Biochemist: This site on an Imm50 family immunity protein from Propionibacterium mixes greasy strands, polar loops and a helix carrying both charges. How does an antibody Fv cover the first without stranding the polar groups? Here are the sequences, numbered sequentially along each chain.

Target: MRRSNVEYPLHDWWAANISGSRGLFEVFGGRPANLDAAVCNAIRFDPFPSSAFLEIELADFPDEPPPRWVSNEYDTVALKIQMTGCHDLSASGTLEPCSITITPSTEGNYTVLASDNFNFSFAAKYSLISTMRAIKSSRTNGQFEIG

Starting design: VH: EVQLQQSGPELVQPGASVKISCKTSGYPIIFFYMHWVKQSHGKSLEWIGGIDPAWDFTSYKQSFKDKATLTVDKSSSTAYMELNSLTSEDSAVYYCATTTLLYWGQGTLVTVSA VL: DILLTQSPAILSVSPGERVSFSCRASQSIGSAVHWFQQRINGSPRLLIEYASTLASGIPSRFSGSGSGTDFTLTINSVESEDIADYYCQQYYKEPLTFGSGTKLEIK

Computed backbone of the complex, before any changes:
């Protein structure tokens, strides 16, 4: 079942207006998956063009997942997010998985903050959810320590 | 900066179809949800629908579901809207616009002869 | 569908005057409102987003206010280049809808 009365959020959601976010909304059965307790396992910055590539594991999983996700004991949604027009990069700390926040700013830009023992922040002009897949959780298995 | 360049004016007969293009430059189209908007002469703006190119996900205003078809060619960074079974009520300027309606094309005039 | 009612249909003012445009939504839409300017033969131009945030490159004489159902666009000192039609637009939910517009005339 079932979605009724639930509309794609055009505002007040971290992924509102990010390309690919309608697919994320649909995979979660018509609800806006949040980044609460999500883990950023990897980030790559390219200086030419100024891009960032994030790998994020959501703490939430769809109640009625797509058929291709059901039979493989998956429990975690993993996103790859590509951002462009990146600037004001700062990073420090110990390289390890971190929590992450993505905040739309005025004019449609994004501010990204990651914190824990590994901290980074940057701003970006455009964002795309380029990949969305199901996995077995990496948060409890050291086998995903390398990105 | 993002720029949207639409195809030129169309003069067509009733019952025909027209396909309007909207080419993006500055950034690849995959980063944008593309909206399409109708404006009849001397009237307000009316949202037709939009397309998320990352998943080819489309959404349409109910009155346009059987009138308009939205597509994207990612390799050419071009969005398209096809209007079918044209009548005089379809005569209007049609705009494409990006995700938050920040960037707009110059508009495409479609005139359906009586 | 969320109906946006703009009033008045025409505003006629002298240069330098303060003018306000009204937009009323048929239901509460929080602050999910944009304001657009459209000059003759031009494309719509975003002025205000999220009810009150001035868009990049827009002169500071423009401002927006309101939430819920009542929204206002204000030009604090009208200039001759402000001759245009002005539209409010809601993005609270699909279908996106626009108000009927208010035409600004300069005496």
């Amino acid at each position: 079942m079932r979605r009724s009365n639930v509309e794609y959020p055009l505002h007040d959601w971290w992924a509102a207006n990010i390309s690919g976010s309608r697919g994320l909304f649909e995979v979660f059965g018509g609800r806006p998956a949040n980044l609460d307790a999500a883990v950023c396992n990897a980030i790559r910055f390219d200086p030419f063009p100024s891009s960032a590539f994030l790998e994020i594991e959501l703490a939430d999983f769809p109640d009625e997942p797509p058929p291709r996700w059901v039979s493989n004991e998956y429990d975690t949604v993993a996103l790859k997010i590509q951002m462009t027009g990146c600037h004001d990069l700062s990073a420090s700390g110990t390289l390890e998985p971190c929590s992450i926040t993505i905040t739309p700013s005025t004019e449609g830009n994004y501010t990204v903050l990651a914190s824990d023992n590994f901290n980074f922040s940057f701003a970006a002009k455009y964002s795309l959810i380029s990949t969305m897949r199901a996995i077995k959780s990496s948060r409890t298995n050291g086998q995903f320590e390398i990105g | 900066e993002v720029q949207l360049q639409q195809s030129g004016p169309e003069l067509v007969q009733p019952g025909a179809s027209v396909k309007i293009s909207c080419k993006t430059s500055g950034y690849p189209i995959i980063f944008f949800y593309m909206h399409w908007v109708k404006q009849s002469h001397g009237k307000s703006l009316e949202w037709i629908g939009g397309i998320d190119p990352a998943w080819d996900f489309t959404s349409y205003k109910q009155s346009f579901k059987d009138k308009a078809t939205l597509t994207v060619d990612k390799s050419s960074s071009t969005a398209y809207m096809e209007l079918n079974s044209l009548t005089s009520e379809d005569s209007a300027v049609y705009y494409c616009a990006t995700t938050t309606l920040l960037y707009w094309g110059q508009g495409t005039l479609v005139t359906v002869s009586a | 569908d969320i109906l946006l009612t703009q009033s008045p249909a025409i505003l006629s003012v002298s240069p330098g005057e303060r003018v306000s445009f009204s937009c009323r939504a048929s239901q509460s839409i929080g602050s999910a409102v944009h304001w657009f300017q459209q000059r003759i033969n031009g494309s719509p131009r975003l002025l205000i987003e999220y009810a009150s945030t001035l868009a990049s490159g827009i002169p500071s004489r423009f401002s927006g206010s309101g939430s819920g159902t009542d929204f206002t666009l204000t030009i604090n000192s009208v200039e001759s280049e402000d001759i245009a039609d002005y539209y409010c637009q809601q993005y609270y939910k699909e279908p996106l809808t626009f108000g009927s517009g208010t035409k600004l005339e300069i005496k």

Structural biologist: The structures and binding effects are all computed, not measured, and may be mistaken. Binder residues carry VH or VL; the others are the target's.

Biochemist: In the first round, which is predicted to bind more strongly, VH Trp55Phe or the starting design?

Structural biologist: The variant appears stronger, and becomes the best design so far. In CDR-H2, tryptophan hydrogen-bonds to the target's Gly20 backbone and rests against Gly20, Gly23 and Met132. Phenylalanine gives up that bond and Gly23 but reaches Ile129. A better hydrophobic fit probably outweighs the lost bond.

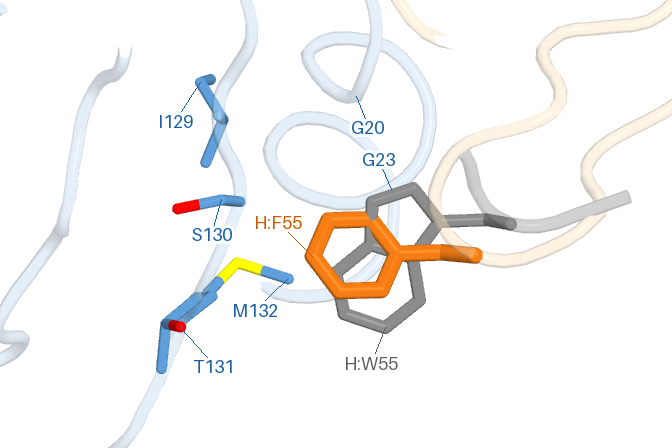
VH Trp55Phe near Gly20, Ile129 and Met132, with the old side chain gray, the new one orange and target residues blue. These views use one predicted model apiece and draw its polar contacts as dashes; the text goes by what most predictions agree on, which may be fewer bonds.

Biochemist: Is predicted binding lower or higher after VH Phe57Ile?

Structural biologist: Much lower. This CDR-H2 ring lies against Arg22 and Glu26 on the target's helix; with isoleucine, no reliable binding mode emerges. Branching near the backbone may suit that surface poorly.

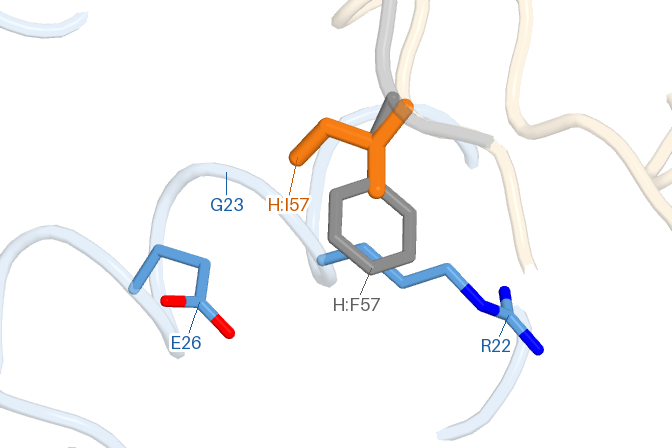
VH Phe57Ile, overlaid on the earlier pose, near Arg22, Gly23 and Glu26.

Biochemist: What is the net effect of VH Phe55Arg?

Structural biologist: A predicted loss. The binder sits differently, with arginine against Ser50 and Gly85 instead of Gly20, Ile129 and Met132. The original nonpolar patch presumably offers a charge little compensation for shedding water.

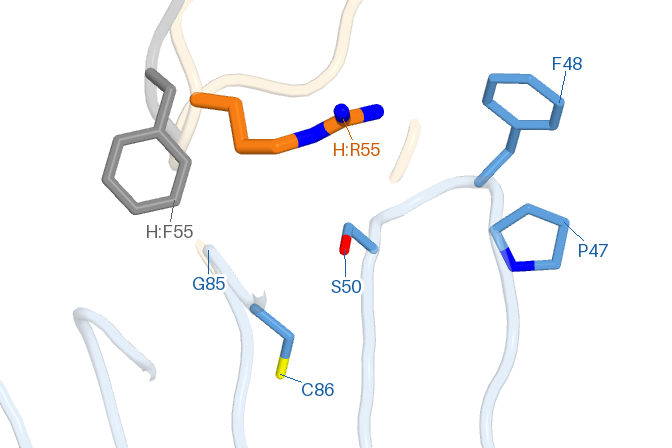
VH Phe55Arg near Ser50 and Gly85, with the earlier binder overlaid on the new pose.

Biochemist: Would you keep VH Phe55Ser or drop it?

Structural biologist: Drop it; predicted binding suffers badly. The binder shifts, and serine only grazes Lys125. It seems too small and polar to cover Ile129 and Met132 as the ring does.

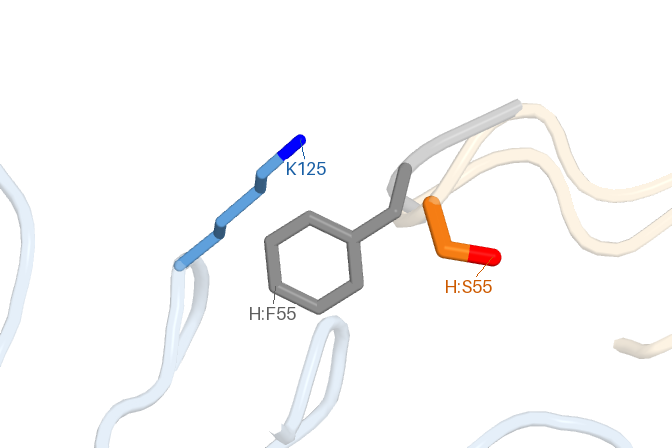
VH Phe55Ser near Lys125, with the earlier binder overlaid on the new pose.

Biochemist: How does VH Phe31Ser rank against the best design so far?

Structural biologist: The existing design is predicted to bind far more strongly. This CDR-H1 phenylalanine spans the strand residues Gln82, Thr84, Tyr126, Ser127 and Leu128. Serine leaves the binder's placement uncertain, suggesting that the ring is an anchor.

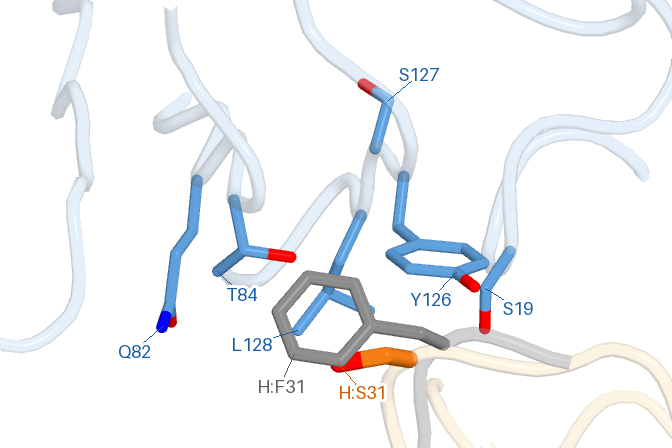
VH Phe31Ser near Gln82, Thr84, Tyr126 and Leu128.

Biochemist: Does VH Tyr27Trp lower or raise binding?

Structural biologist: Neither; the prediction is essentially the same. Both rings at this CDR-H1 position meet Thr84 and Tyr126. Tryptophan also reaches Gly85, without apparent benefit, so tyrosine stays.

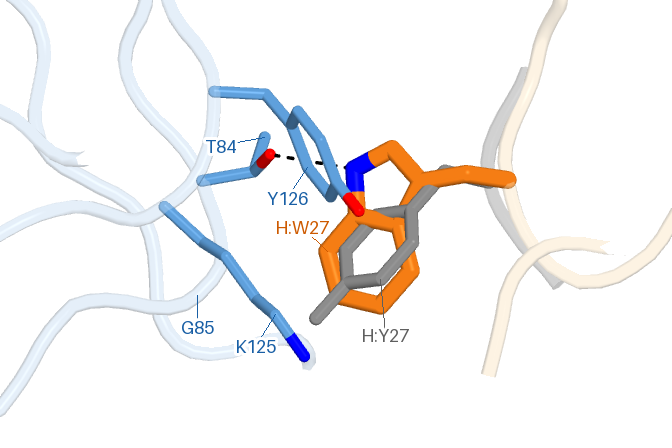
VH Tyr27Trp near Thr84, Gly85 and Tyr126.

Biochemist: What does VH Phe57Leu do overall?

Structural biologist: No net effect is predicted, so phenylalanine stays. Leucine retains Arg22 and loses Glu26. Aromaticity thus looks dispensable, and the contrast with isoleucine points to shape: leucine, like phenylalanine, branches farther from the backbone.

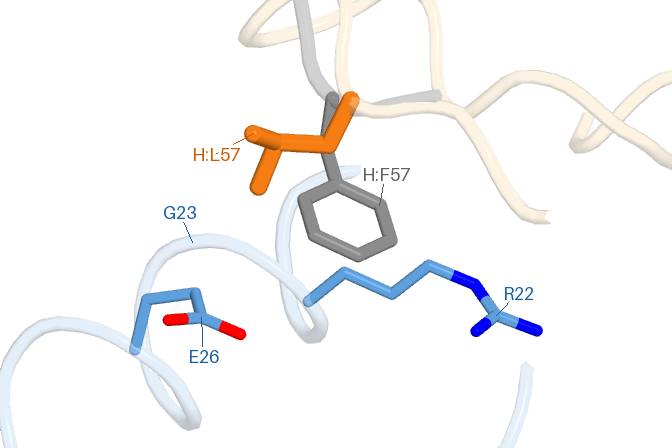
VH Phe57Leu near Arg22 and Glu26.

Biochemist: Keep or drop VH Ala54His?

Structural biologist: Drop it; modelled binding suffers. This CDR-H2 alanine lightly brushes Ser19, Gly20, Leu128 and Ile129, whereas histidine leans on Leu128 alone. The space may be too tight for a polar ring.

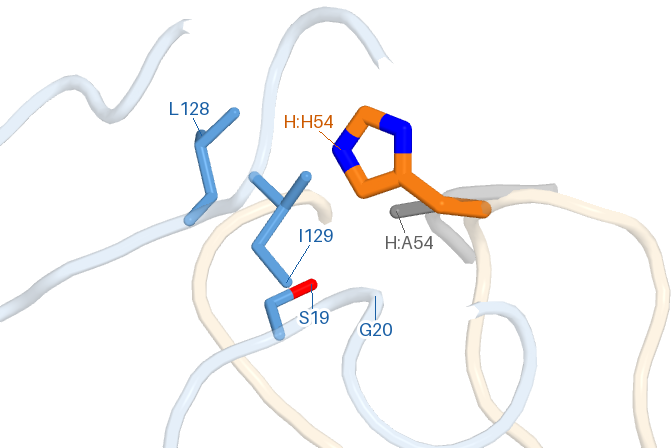
VH Ala54His near Ser19, Gly20, Leu128 and Ile129.

Biochemist: Which ranks higher, VH Phe55Glu or the best design so far?

Structural biologist: The existing design, by a wide predicted margin. The ring's fit against Gly20, Ile129 and Met132 gives way to no dependable arrangement. With arginine and serine, this suggests that the patch wants nonpolar bulk.

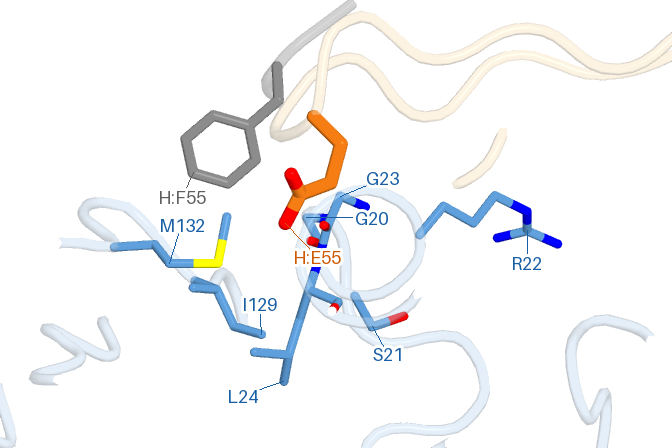
VH Phe55Glu, overlaid on the earlier pose, near Gly20, Ile129 and Met132.

Biochemist: Is binding lower or higher with VH Asp52Tyr?

Structural biologist: Far lower, in the prediction. This CDR-H2 aspartate hydrogen-bonds to Ser19 and the Gly20 backbone, and nestles against Arg22. With tyrosine, the complex cannot be placed with confidence. A bulky ring probably cannot replace a compact acceptor where the loop enters the helix.

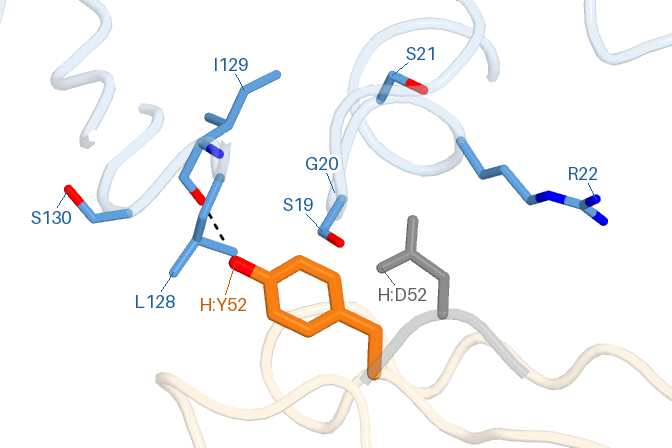
VH Asp52Tyr near Ser19, Gly20 and Arg22.

Biochemist: What is the net result of VL Tyr92Phe?

Structural biologist: No predicted change, so tyrosine stays. Either ring at this CDR-L3 position rests on His11, although the variant loses a backbone hydrogen bond to it. Neither that bond nor the hydroxyl seems essential.

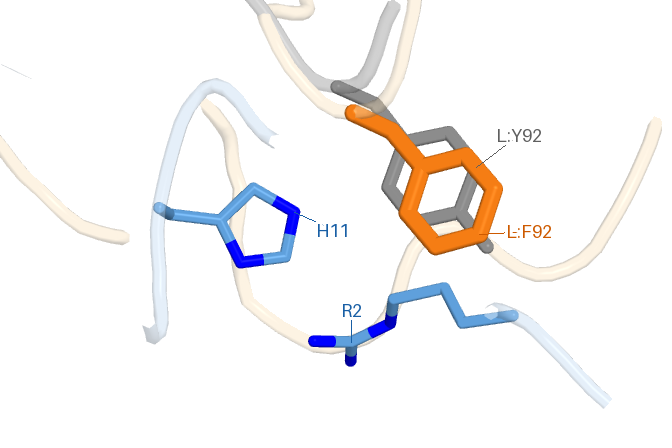
VL Tyr92Phe near Arg2 and His11.

Biochemist: Would you keep VL Thr53Phe?

Structural biologist: No; expected binding falls sharply. This CDR-L2 threonine sits against Thr106, while phenylalanine finds no stable partner, and the VL Tyr92 backbone bond to His11 disappears. The ring may be too bulky for VL to seat properly.

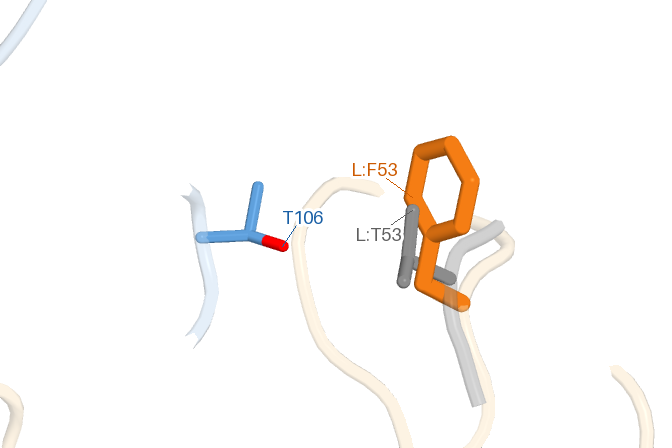
VL Thr53Phe near Thr106.

Biochemist: How does VH Ile30Leu compare with the best design so far?

Structural biologist: They look equivalent in the prediction, and isoleucine stays. In CDR-H1, both touch Leu128 and hydrogen-bond to Ser19 through the backbone, which a side-chain swap can leave intact.

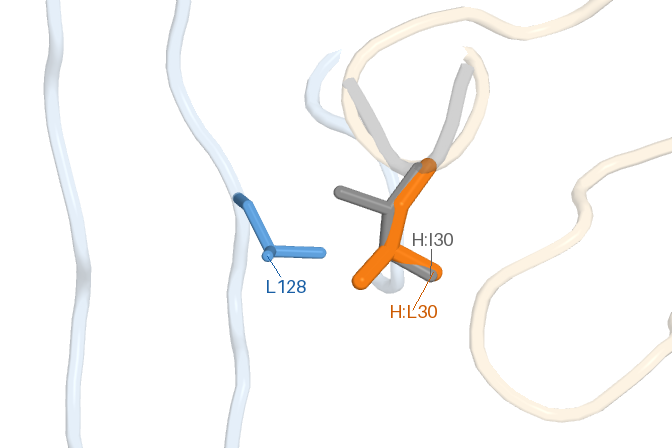
VH Ile30Leu near Leu128.

Biochemist: Does binding go down or up after VL Lys93Arg?

Structural biologist: Neither, as modelled, so lysine stays. It lies against Glu7 from CDR-L3, while arginine only skims Glu7 and Leu10. Retaining a positive charge near the glutamate may be enough.

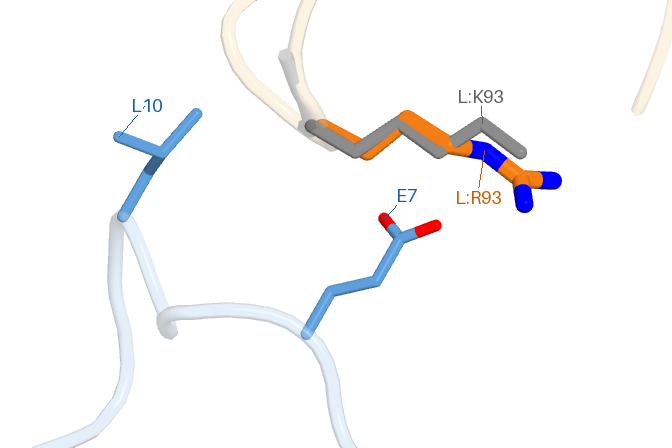
VL Lys93Arg near Glu7 and Leu10.

Biochemist: And the net effect of VL Thr53Asn?

Structural biologist: None is predicted, so threonine stays. Asparagine preserves the Thr106 contact, consistent with a preference for modest size. The VL Tyr92 bond to His11 disappears here too, so that loss alone cannot explain the phenylalanine result.

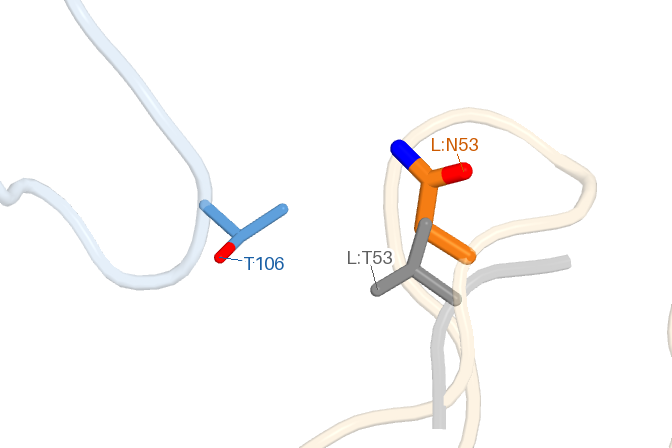
VL Thr53Asn near Thr106.

Biochemist: Is VH Phe57Asp one to keep or drop?

Structural biologist: Drop it; predicted binding suffers greatly. The ring's contacts with Arg22 and Glu26 give way to an unresolved placement. Although arginine might attract a carboxylate, aspartate offers little nonpolar surface and may be repelled by Glu26.

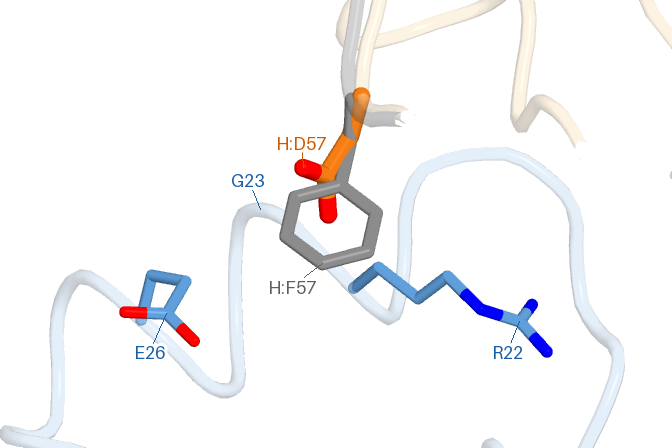
VH Phe57Asp, overlaid on the earlier pose, near Arg22 and Glu26.

Biochemist: Which binds more strongly, VL Ala32Gly or the best design so far?

Structural biologist: The variant is predicted to be stronger, and is carried forward. This CDR-L1 alanine just brushes His11. Glycine makes no lasting contact, but VL Tyr91 gains a hydrogen bond to Asn17. Removing the methyl may let neighbouring loops settle, though that is an inference.

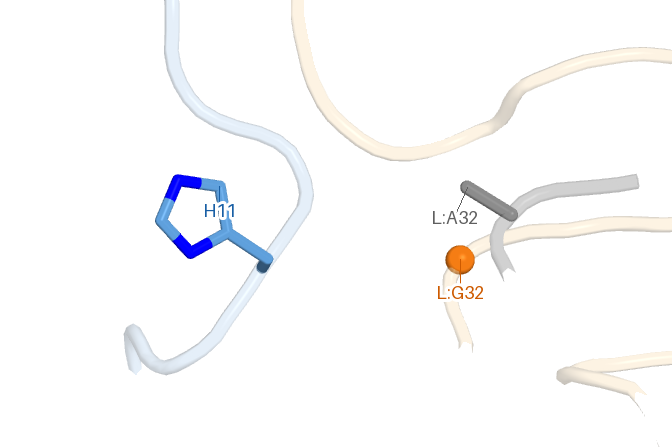
VL Ala32Gly near His11.

Biochemist: Which design is best overall?

Structural biologist: The one combining VH Trp55Phe and VL Ala32Gly. It is predicted to bind far more strongly than the start, with a confidently modelled interface.

Final design: VH: EVQLQQSGPELVQPGASVKISCKTSGYPIIFFYMHWVKQSHGKSLEWIGGIDPAFDFTSYKQSFKDKATLTVDKSSSTAYMELNSLTSEDSAVYYCATTTLLYWGQGTLVTVSA VL: DILLTQSPAILSVSPGERVSFSCRASQSIGSGVHWFQQRINGSPRLLIEYASTLASGIPSRFSGSGSGTDFTLTINSVESEDIADYYCQQYYKEPLTFGSGTKLEIK

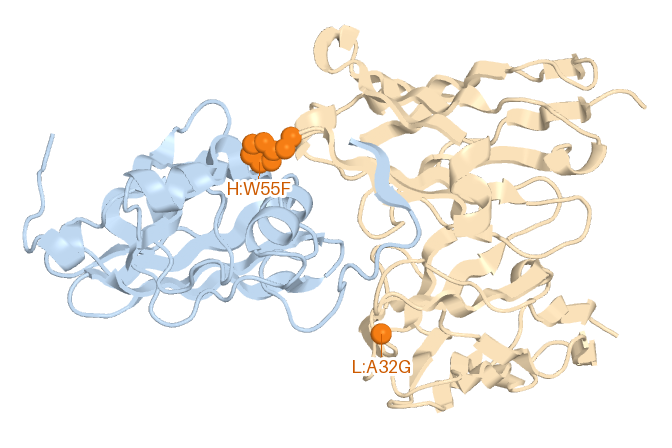
The final complex, with the target pale blue, the binder pale orange and side chains that differ from the start as orange spheres.

Biochemist: So what does this target want from a binder?

Structural biologist: The predictions favor phenylalanine at VH 31, across the strands around Tyr126 and Leu128, and at VH 55, against Ile129 and Met132. They favor aspartate at VH 52, bonding to Ser19 and the neighbouring backbone, and phenylalanine or leucine at VH 57, over Arg22. Small residues suit the supporting positions: alanine at VH 54, glycine at VL 32, and threonine or asparagine at VL 53.

The final model also pairs VL Glu94 with Arg22 and VL Lys93 with Glu7, and sets the VH framework against the target's N-terminus, though no round isolates the value of those contacts. Conservative substitutions at VH 27, VH 30, VL 92 and VL 93 change little. The predictions argue against serine at VH 31, charged or small polar residues at VH 55, isoleucine or aspartate at VH 57, and bulky rings at VH 52, VH 54 and VL 53.